# Antibody edits at the interface with Meso_3270

Target, the UPF0434 protein Meso_3270 from Chelativorans sp.: MTDGRRIERTSIDPKLLELLACPVTKGPLKWDPAKNELISAKAGLAYPVRDGVPVMLPGEARPLEPDKPRR

Starting Fv, numbered sequentially along each chain: VH: QVQLVQSGAEVKKPGSSVKVSCKASGGTFSLAFISWVRQAPGQGLEYLGYILFTFGWANYNEKFKGRVTITADKSTSTAYMELSSLRSEDTAVYYCARGPDEDRSFFGNFGVWGQGTMVTVSS VL: DVVMTQSPLSLPVTLGQPASISCRSSQSLVDNKGNSYLNWFQQRPGQSPRRLIYKASDRDSGVPDRFSGSGSGTDFTLKISRVEAEDVGVYYCMQNLHAPITFGQGTKLEIK

Computed backbone of the complex, before any changes:
């Protein structure tokens, strides 16, 4: 019963997100269902979700593109 | 303070399985990674994988994928590592370790270690 | 896998003298924010490992200030400014940036 909660592309448990934090910054994570990723804006990292299970290792995360507003 | 207490030594035959427990006391488990590492006699340390305890999300060293299963039981504050299809090369002390801690996040991984569990695989 | 190579593997030291242990990684251990994912552990005879240094240079709580870590990229060093009898044991570097997490081979520190 504790063998993992899976994240599905079309639904996510909001209580799960409230408990979860970025392992690098302890900041909040945002679910991106289109890319199947957990976004840490503060760390600049997108953690992949593989087979419904997040991979919470920084080296496995996709670096985010810098904010795009041009001056 | 967080303490990690592991199950006792085991002697196993080749081809069997072993399940080592790691009971955590103290602290919160919301971000706790429980990692598993082994050390063959006279040898160095080898990483097996981790579980994010509260969520049950495990990640494995690919070298052991298919043979290792890491699980958690929140009601007993216990993590488990099961290794199947045992060989003599699997003879080692198996450690659980916890991190990140609250102040150091993932940088401070492996801050608390269990006492180790000797697993001997012999004919 | 990221290969972690320690040097030397055996380190006999006279009490009160400095000691230095090198760790080299096959890939950079620095992320795009400049954080280093290099850790040092001490394993005294018959004991579980104990973390000494994280983030390449940050001492863990309760670790004496005679231990220091330095380095960046792929080259890292653990220094003990004045070796004491209690420092006998095996020292491991570890990287936790790249999957799988990997350790160096260990450096055995002995008093000669």
């Amino acid at each position: 019963m504790t063998d993992g909660r899976r994240i599905e592309r079309t639904s996510i448990d909001p209580k799960l997100l409230e408990l979860l934090a970025c392992p690098v910054t302890k900041g909040p994570l945002k679910w991106d269902p289109a890319k199947n990723e957990l976004i840490s804006a503060k760390a600049g990292l997108a953690y992949p979700v593989r087979d419904g299970v997040p991979v919470m290792l920084p080296g496995e995360a996709r670096p985010l593109e810098p904010d795009k507003p041009r001056r | 303070q967080v303490q990690l207490v592991q199950s006792g030594a085991e002697v196993k035959k080749p081809g069997s399985s072993v399940k080592v427990s790691c009971k955590a006391s103290g602290g919160t488990f919301s971000l706790a990674f429980i990692s598993w590492v082994r050390q063959a006699p006279g040898q160095g340390l080898e990483y097996l994988g981790y579980i994010l305890f509260t969520f049950g999300w495990a990640n494995y060293n690919e070298k052991f994928k298919g043979r290792v299963t890491i699980t958690a039981d929140k009601s007993t504050s216990t993590a488990y590592m099961e290794l199947s299809s045992l060989r003599s090369e699997d003879t080692a002390v198996y450690y659980c370790a916890r991190g990140p801690d609250e102040d150091r996040s993932f940088f401070g991984n492996f801050g608390v270690w269990g006492q180790g569990t000797m697993v001997t695989v012999s004919s | 896998d990221v290969v972690m190579t320690q040097s030397p593997l055996s380190l006999p030291v006279t009490l009160g003298q400095p000691a230095s242990i090198s760790c080299r990684s096959s890939q950079s251990l620095v992320d795009n924010k400049g954080n280093s994912y290099l850790n040092w552990f001490q394993q005294r005879p018959g004991q579980s490992p104990r973390r000494l240094i994280y983030k390449a240079s940050d001492r863990d709580s309760g670790v004496p200030d005679r231990f220091s870590g330095s380095g960046s990229g792929t080259d890292f060093t653990l220094k003990i400014s004045r070796v004491e009898a209690e420092d006998v044991g095996v020292y491991y570097c570890m990287q936790n940036l790249h999957a799988p997490i990997t350790f160096g081979q260990g450096t055995k520190l002995e008093i000669k």

All structures and outcomes here are computed predictions, with no laboratory measurement behind them.

## CDR-H2 and the light-chain loops

The first variant combined heavy-chain W57I with light-chain K33F and Y37W, and scored below the starting design, which remained the reference. Heavy-chain W57 had covered target L20, V53 and P54, whereas isoleucine reached only V53. Both new light-chain rings met target V24, but the pose shifted and heavy-chain F33 and Y50 lost their contacts with target M56. The heavy-chain losses may have outweighed the added packing.

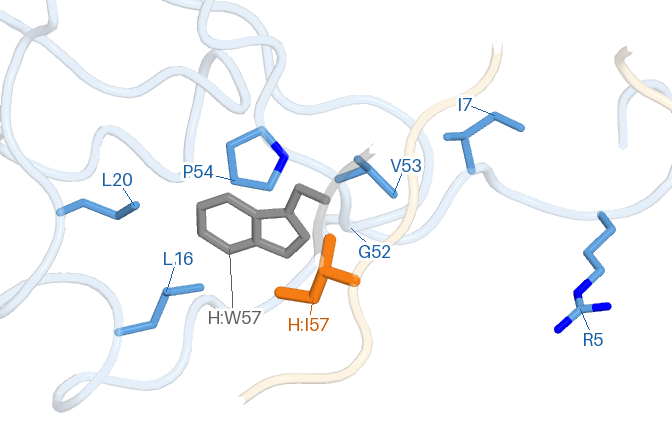
Heavy-chain W57I, with the old side chain in gray, the new one in orange, and target residues including L20, V53 and P54 in blue. Throughout, dashed lines are the polar contacts of just the one model drawn; only those that persist from model to model count as bonds in the text.

Light-chain K33Y, N96L and L97F left predicted binding about unchanged and were not kept. The tyrosine hydrogen-bonded to the backbone of target K42 and A43, while light-chain L96 stayed peripheral. Phenylalanine reproduced the old leucine's contacts with target P58 and G59, including a bond between backbones that needs no particular side chain.

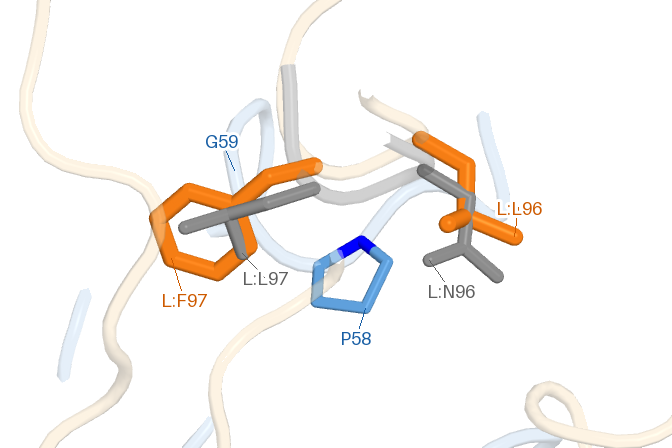
Light-chain L97F and N96L beside target P58 and G59.

With heavy-chain S30G, L31N and W57T, predicted affinity fell sharply. Of the replaced residues, only the tryptophan had made substantial contact, on target L20, V53 and P54. The variant could not be placed reliably on the target, so its contacts offer no explanation and no single edit can be blamed.

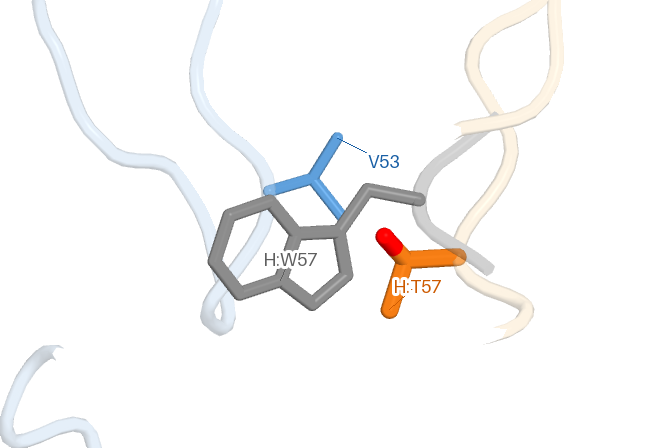
Heavy-chain W57T near target V53, with the old binder laid onto the new pose.

## CDR-H3 and the target's V53–G59 stretch

Heavy-chain F33Y and F107P with light-chain L97F improved predicted binding, and this variant became the reference. Heavy-chain F107 had rested on target V24; proline instead met M56 and L57, nonpolar partners suited to its compact ring. The tyrosine kept target M56 but lost P23, and light-chain F97 preserved the contacts with target P58 and G59. The proline's packing is a plausible contributor, though it was not tested alone.

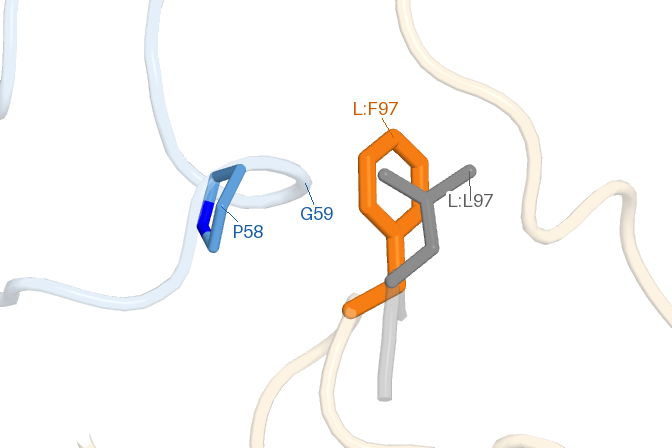
Light-chain L97F against target P58 and G59.

Heavy-chain W57G and P107V were predicted to strengthen binding slightly, and both were carried forward. Glycine gave up the tryptophan's packing on target I7, L20, V53 and P54, and valine only grazed M56. These losses do not explain a gain. The pose shifted, however, bringing heavy-chain F55 onto target I12 and light-chain K33 onto target V24, which may have compensated.

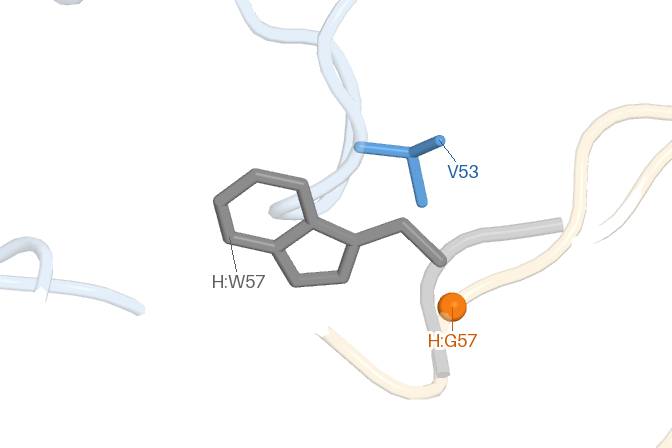
Heavy-chain W57G near target V53, with the old binder superposed on the new pose.

## CDR-H2 and CDR-L1 on the nonpolar patches

A variant carrying heavy-chain F55N and V107Y with light-chain D31F scored far below the reference. Heavy-chain F55 had lain among target I12, L16, L20 and P54, while the other two positions made only glancing contact. A small polar amide would suit that hydrophobic patch poorly, but no dependable pose emerged to support this reading.

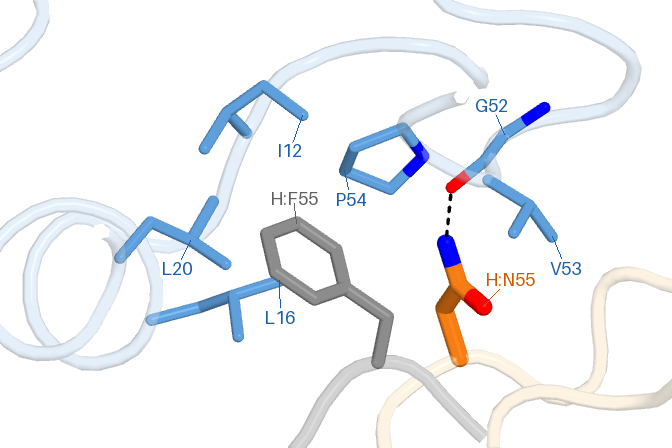
Heavy-chain F55N with target I12, L16, L20 and P54.

After heavy-chain T54M and G57Y, predicted affinity held roughly level and the reference stood. Methionine exchanged the threonine's contact with target L16 for K15 and L19, and tyrosine spread across target R5, R6, I7, L16 and P54. In the shifted pose, heavy-chain F55 left target I12, so the new contacts may simply have replaced old ones.

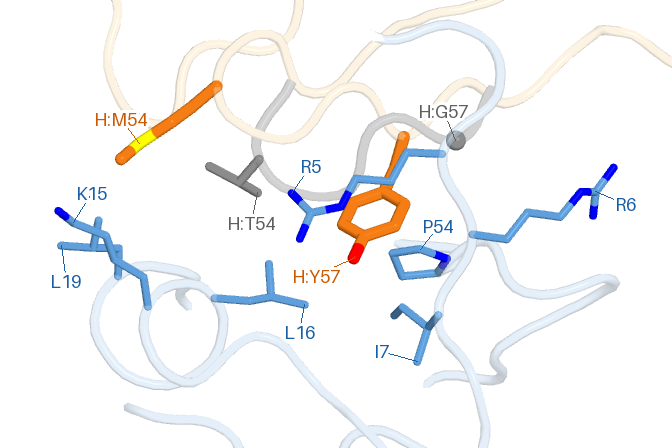
Heavy-chain G57Y and T54M among target R5, I7, K15, L16 and L19.

Heavy-chain L52I and V107P with light-chain Y37W were expected to enhance affinity slightly, giving a new reference. Isoleucine kept the leucine's contacts with target L20 and P54, and proline recovered M56 and L57. Where tyrosine had met only target P58, the broader tryptophan ring also covered P23 and V24. Fuller coverage of these nonpolar residues probably helped, although the edits' shares cannot be separated.

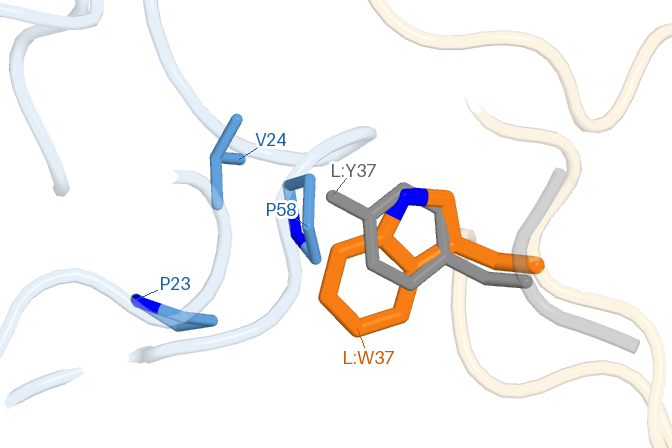
Light-chain Y37W against target P23, V24 and P58.

Pairing heavy-chain F55S with light-chain W37L greatly reduced predicted binding. Serine retained target L16 but lost I12, L20 and P54, while leucine retained P58 but lost P23 and V24. Removing an aromatic ring from both hydrophobic patches at once is the likely cause.

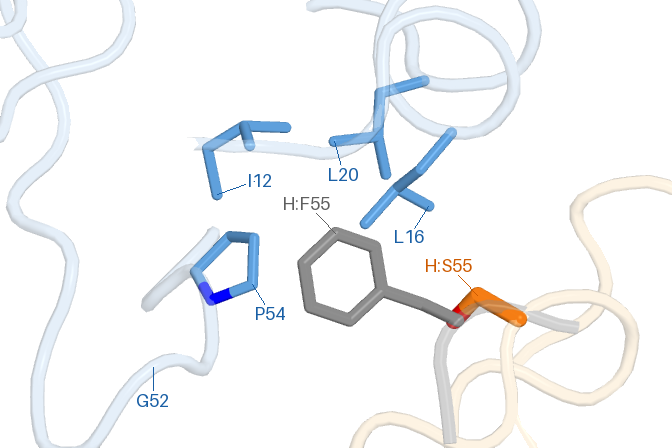
Heavy-chain F55S with target I12, L16, L20 and P54.

## The rim of the interface

Heavy-chain G57T and R104P with light-chain H98K scored about level with the reference and were not adopted. All three positions had made little or no contact. Threonine now hydrogen-bonded to the backbone of target G52, proline met K26 and lysine lay against G59. Lost packing elsewhere, on target L20 and L57, may have offset these additions.

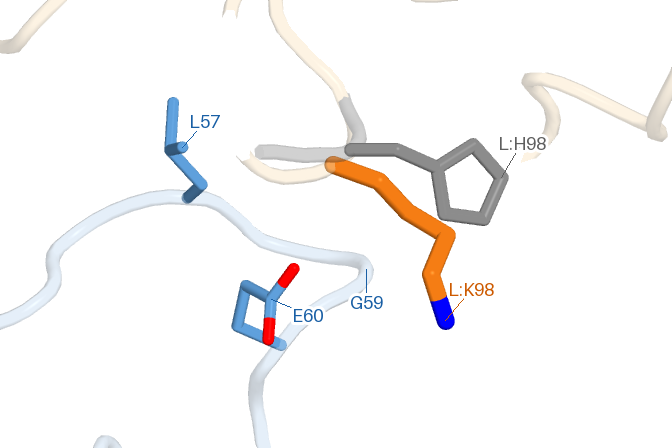
Light-chain H98K near target L57, G59 and E60.

Heavy-chain G57T, this time with light-chain N32P and A99K, left predicted binding essentially unchanged. Threonine reached target I12, and proline traded the asparagine's hydrogen bond to the A43 backbone for packing on L45. Lysine kept the alanine's contacts with target E60 and added L57, but sat near the like charge of R50. The reference was retained.

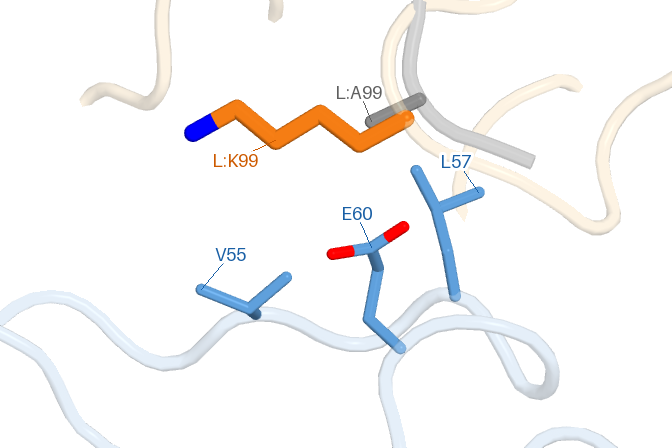
Light-chain A99K near target V55, L57 and E60.

With heavy-chain L31S and R104Y plus light-chain K33L, predicted affinity hardly moved, and none was kept. Serine lost target L20 but bonded to the L19 backbone. Tyrosine, replacing an arginine with no stable contact, lay against target P23 and K26 and bonded to the P23 backbone. Leucine kept target V24 but could not make the lysine's hydrogen bond to K42.

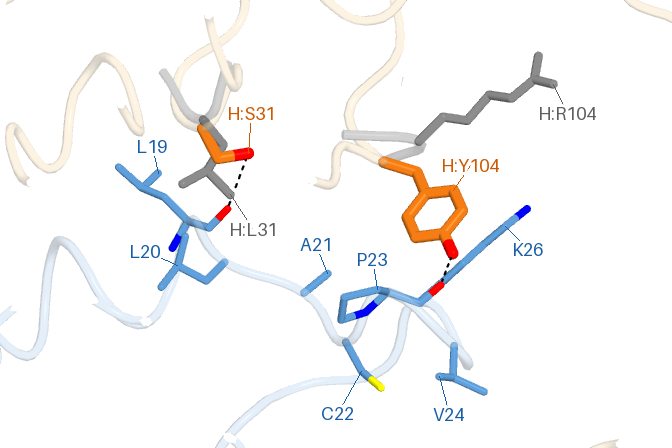
Heavy-chain L31S and R104Y with target L19, L20, P23 and K26.

Heavy-chain L31K, G57T and R104P were predicted to make little difference to binding, so the reference stayed. Lysine held target L19 but not L20, threonine settled against V53, and proline, like the arginine before it, found no lasting partner. These positions appeared to tolerate quite different side chains.

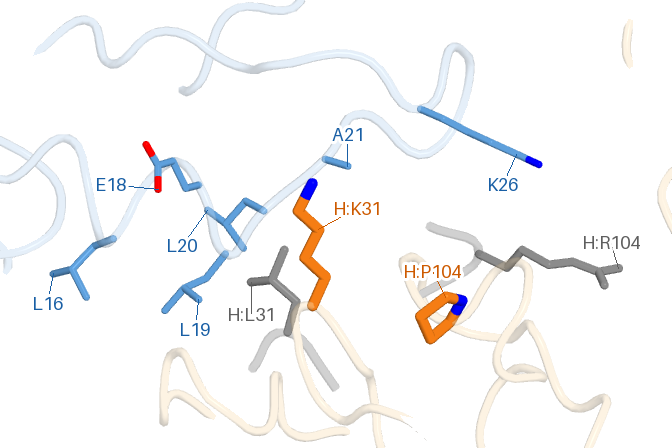
Heavy-chain L31K and R104P with target L19, L20 and K26.

## Around target P58 and L20

Light-chain W37F and F97L were predicted to weaken binding. The smaller ring at light-chain position 37 kept target P58 but no longer reached P23 or V24. Leucine at light-chain position 97 preserved the contacts with target P58 and G59, which suggests, without proving, that losing the tryptophan mattered more.

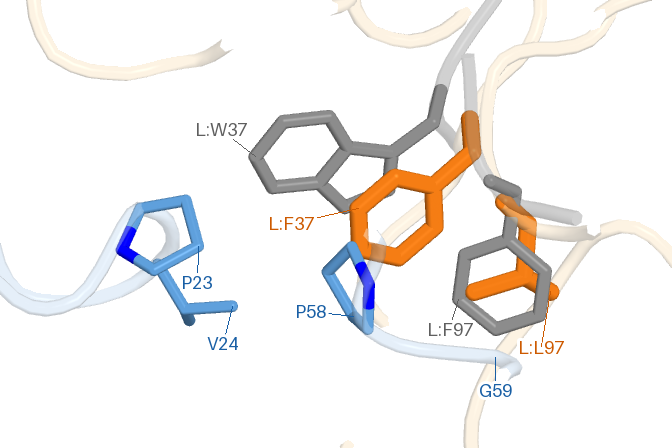
Light-chain F97L and W37F beside target P23, V24, P58 and G59.

The variant with heavy-chain S30W and G57Y scored on a par with the reference and was set aside. Tryptophan only brushed target L19, as serine had. Tyrosine again reached target R5, R6, I7, L16 and P54, but heavy-chain F55 lost target I12 and P54. A large ring here seemed to redistribute packing without improving it.

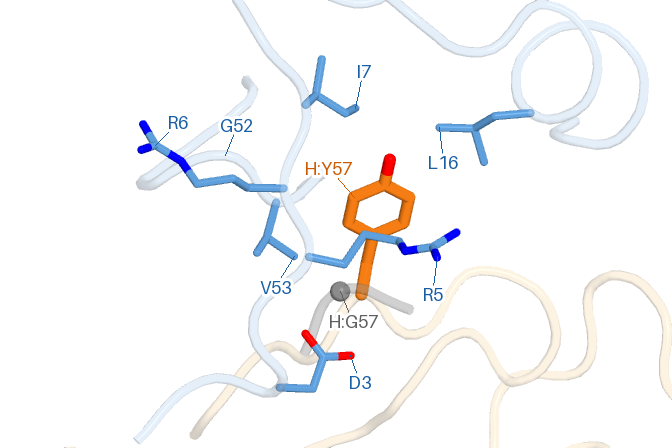
Heavy-chain G57Y with target D3, R5, R6, I7 and L16.

Heavy-chain D103Y with light-chain K33D and W37L was expected to reduce affinity greatly. Tyrosine gained packing on target E18 and L19, and the new aspartate swapped the lysine's contacts with V24 and K42 for a salt bridge to R70. Leucine still touched target P23, V24 and P58, though presumably over less surface than tryptophan. Heavy-chain L31 and Y33 also lost their packing, so the cause may have been spread across the interface.

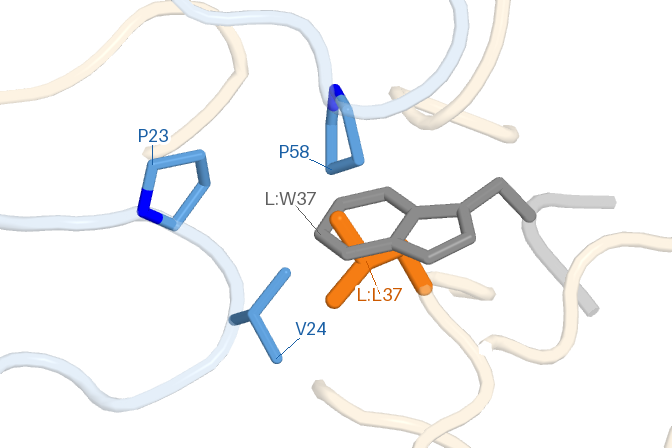
Light-chain W37L against target P23, V24 and P58.

Heavy-chain L31I and I52L with light-chain N96L reduced predicted binding. Heavy-chain I31 lost the contacts with target L19 and L20, heavy-chain L52 kept only target P54, and the light-chain position stayed marginal. Heavy-chain P107 also came away from target M56 and L57. Since leucine at heavy-chain position 52 had reached target L20 earlier, the combination probably disturbed the fit.

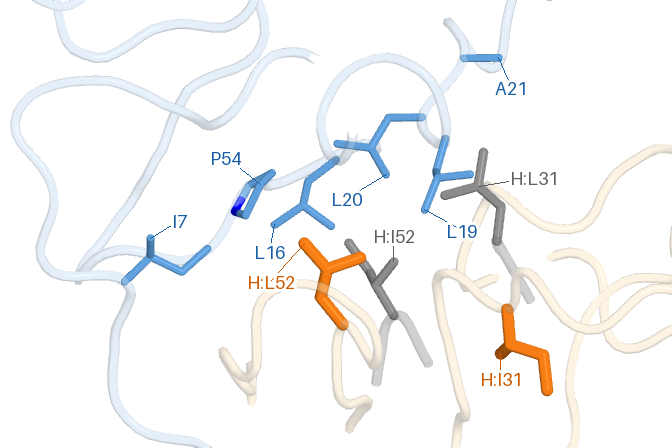
Heavy-chain I52L and L31I with target L19, L20 and P54.

## CDR-L3 and target E60

Heavy-chain E102I and light-chain A99R left predicted affinity about where it was and were not taken up. Heavy-chain position 102 had no consistent contact before or after. Arginine added packing on target L57 and kept the alanine's backbone hydrogen bond to E60, but showed no salt bridge with that acidic neighbor.

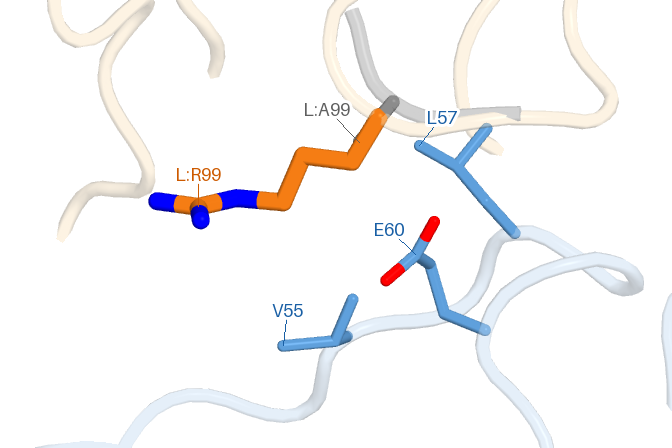
Light-chain A99R near target V55, L57 and E60.

## The whole interface

The best design carried heavy-chain F33Y, L52I, W57G and F107P with light-chain Y37W and L97F. It scored far above the start, and its interface was predicted with confidence.

Its sequence: VH: QVQLVQSGAEVKKPGSSVKVSCKASGGTFSLAYISWVRQAPGQGLEYLGYIIFTFGGANYNEKFKGRVTITADKSTSTAYMELSSLRSEDTAVYYCARGPDEDRSFPGNFGVWGQGTMVTVSS VL: DVVMTQSPLSLPVTLGQPASISCRSSQSLVDNKGNSWLNWFQQRPGQSPRRLIYKASDRDSGVPDRFSGSGSGTDFTLKISRVEAEDVGVYYCMQNFHAPITFGQGTKLEIK

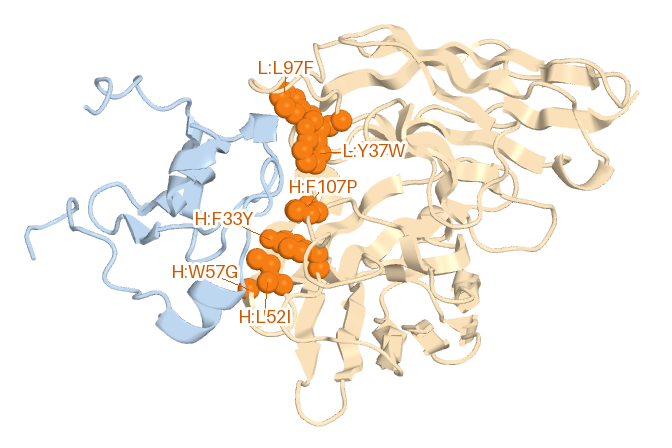
The final complex, with the target in pale blue, the binder in pale orange and side chains that differ from the start as orange spheres.

The predictions favored nonpolar packing led by two aromatic residues: heavy-chain F55 on target I12, L16, L20 and P54, and light-chain W37 across target P23, V24 and P58. Every variant that replaced either scored lower, though always alongside other edits. Aliphatic heavy-chain L31 and I52 supported them around target L20, as did heavy-chain Y33 and compact P107 at target M56. Light-chain F97 and A99 held target G59 and E60 partly through backbone hydrogen bonds, which survived side-chain changes.

Heavy-chain positions 57 and 104 and light-chain position 99 accepted varied residues in the later designs, but extra bulk, charge or hydrogen bonds there brought no clear predicted gain. The predictions therefore favored keeping the nonpolar patches closely covered, and avoiding smaller or polar replacements for the two aromatic anchors.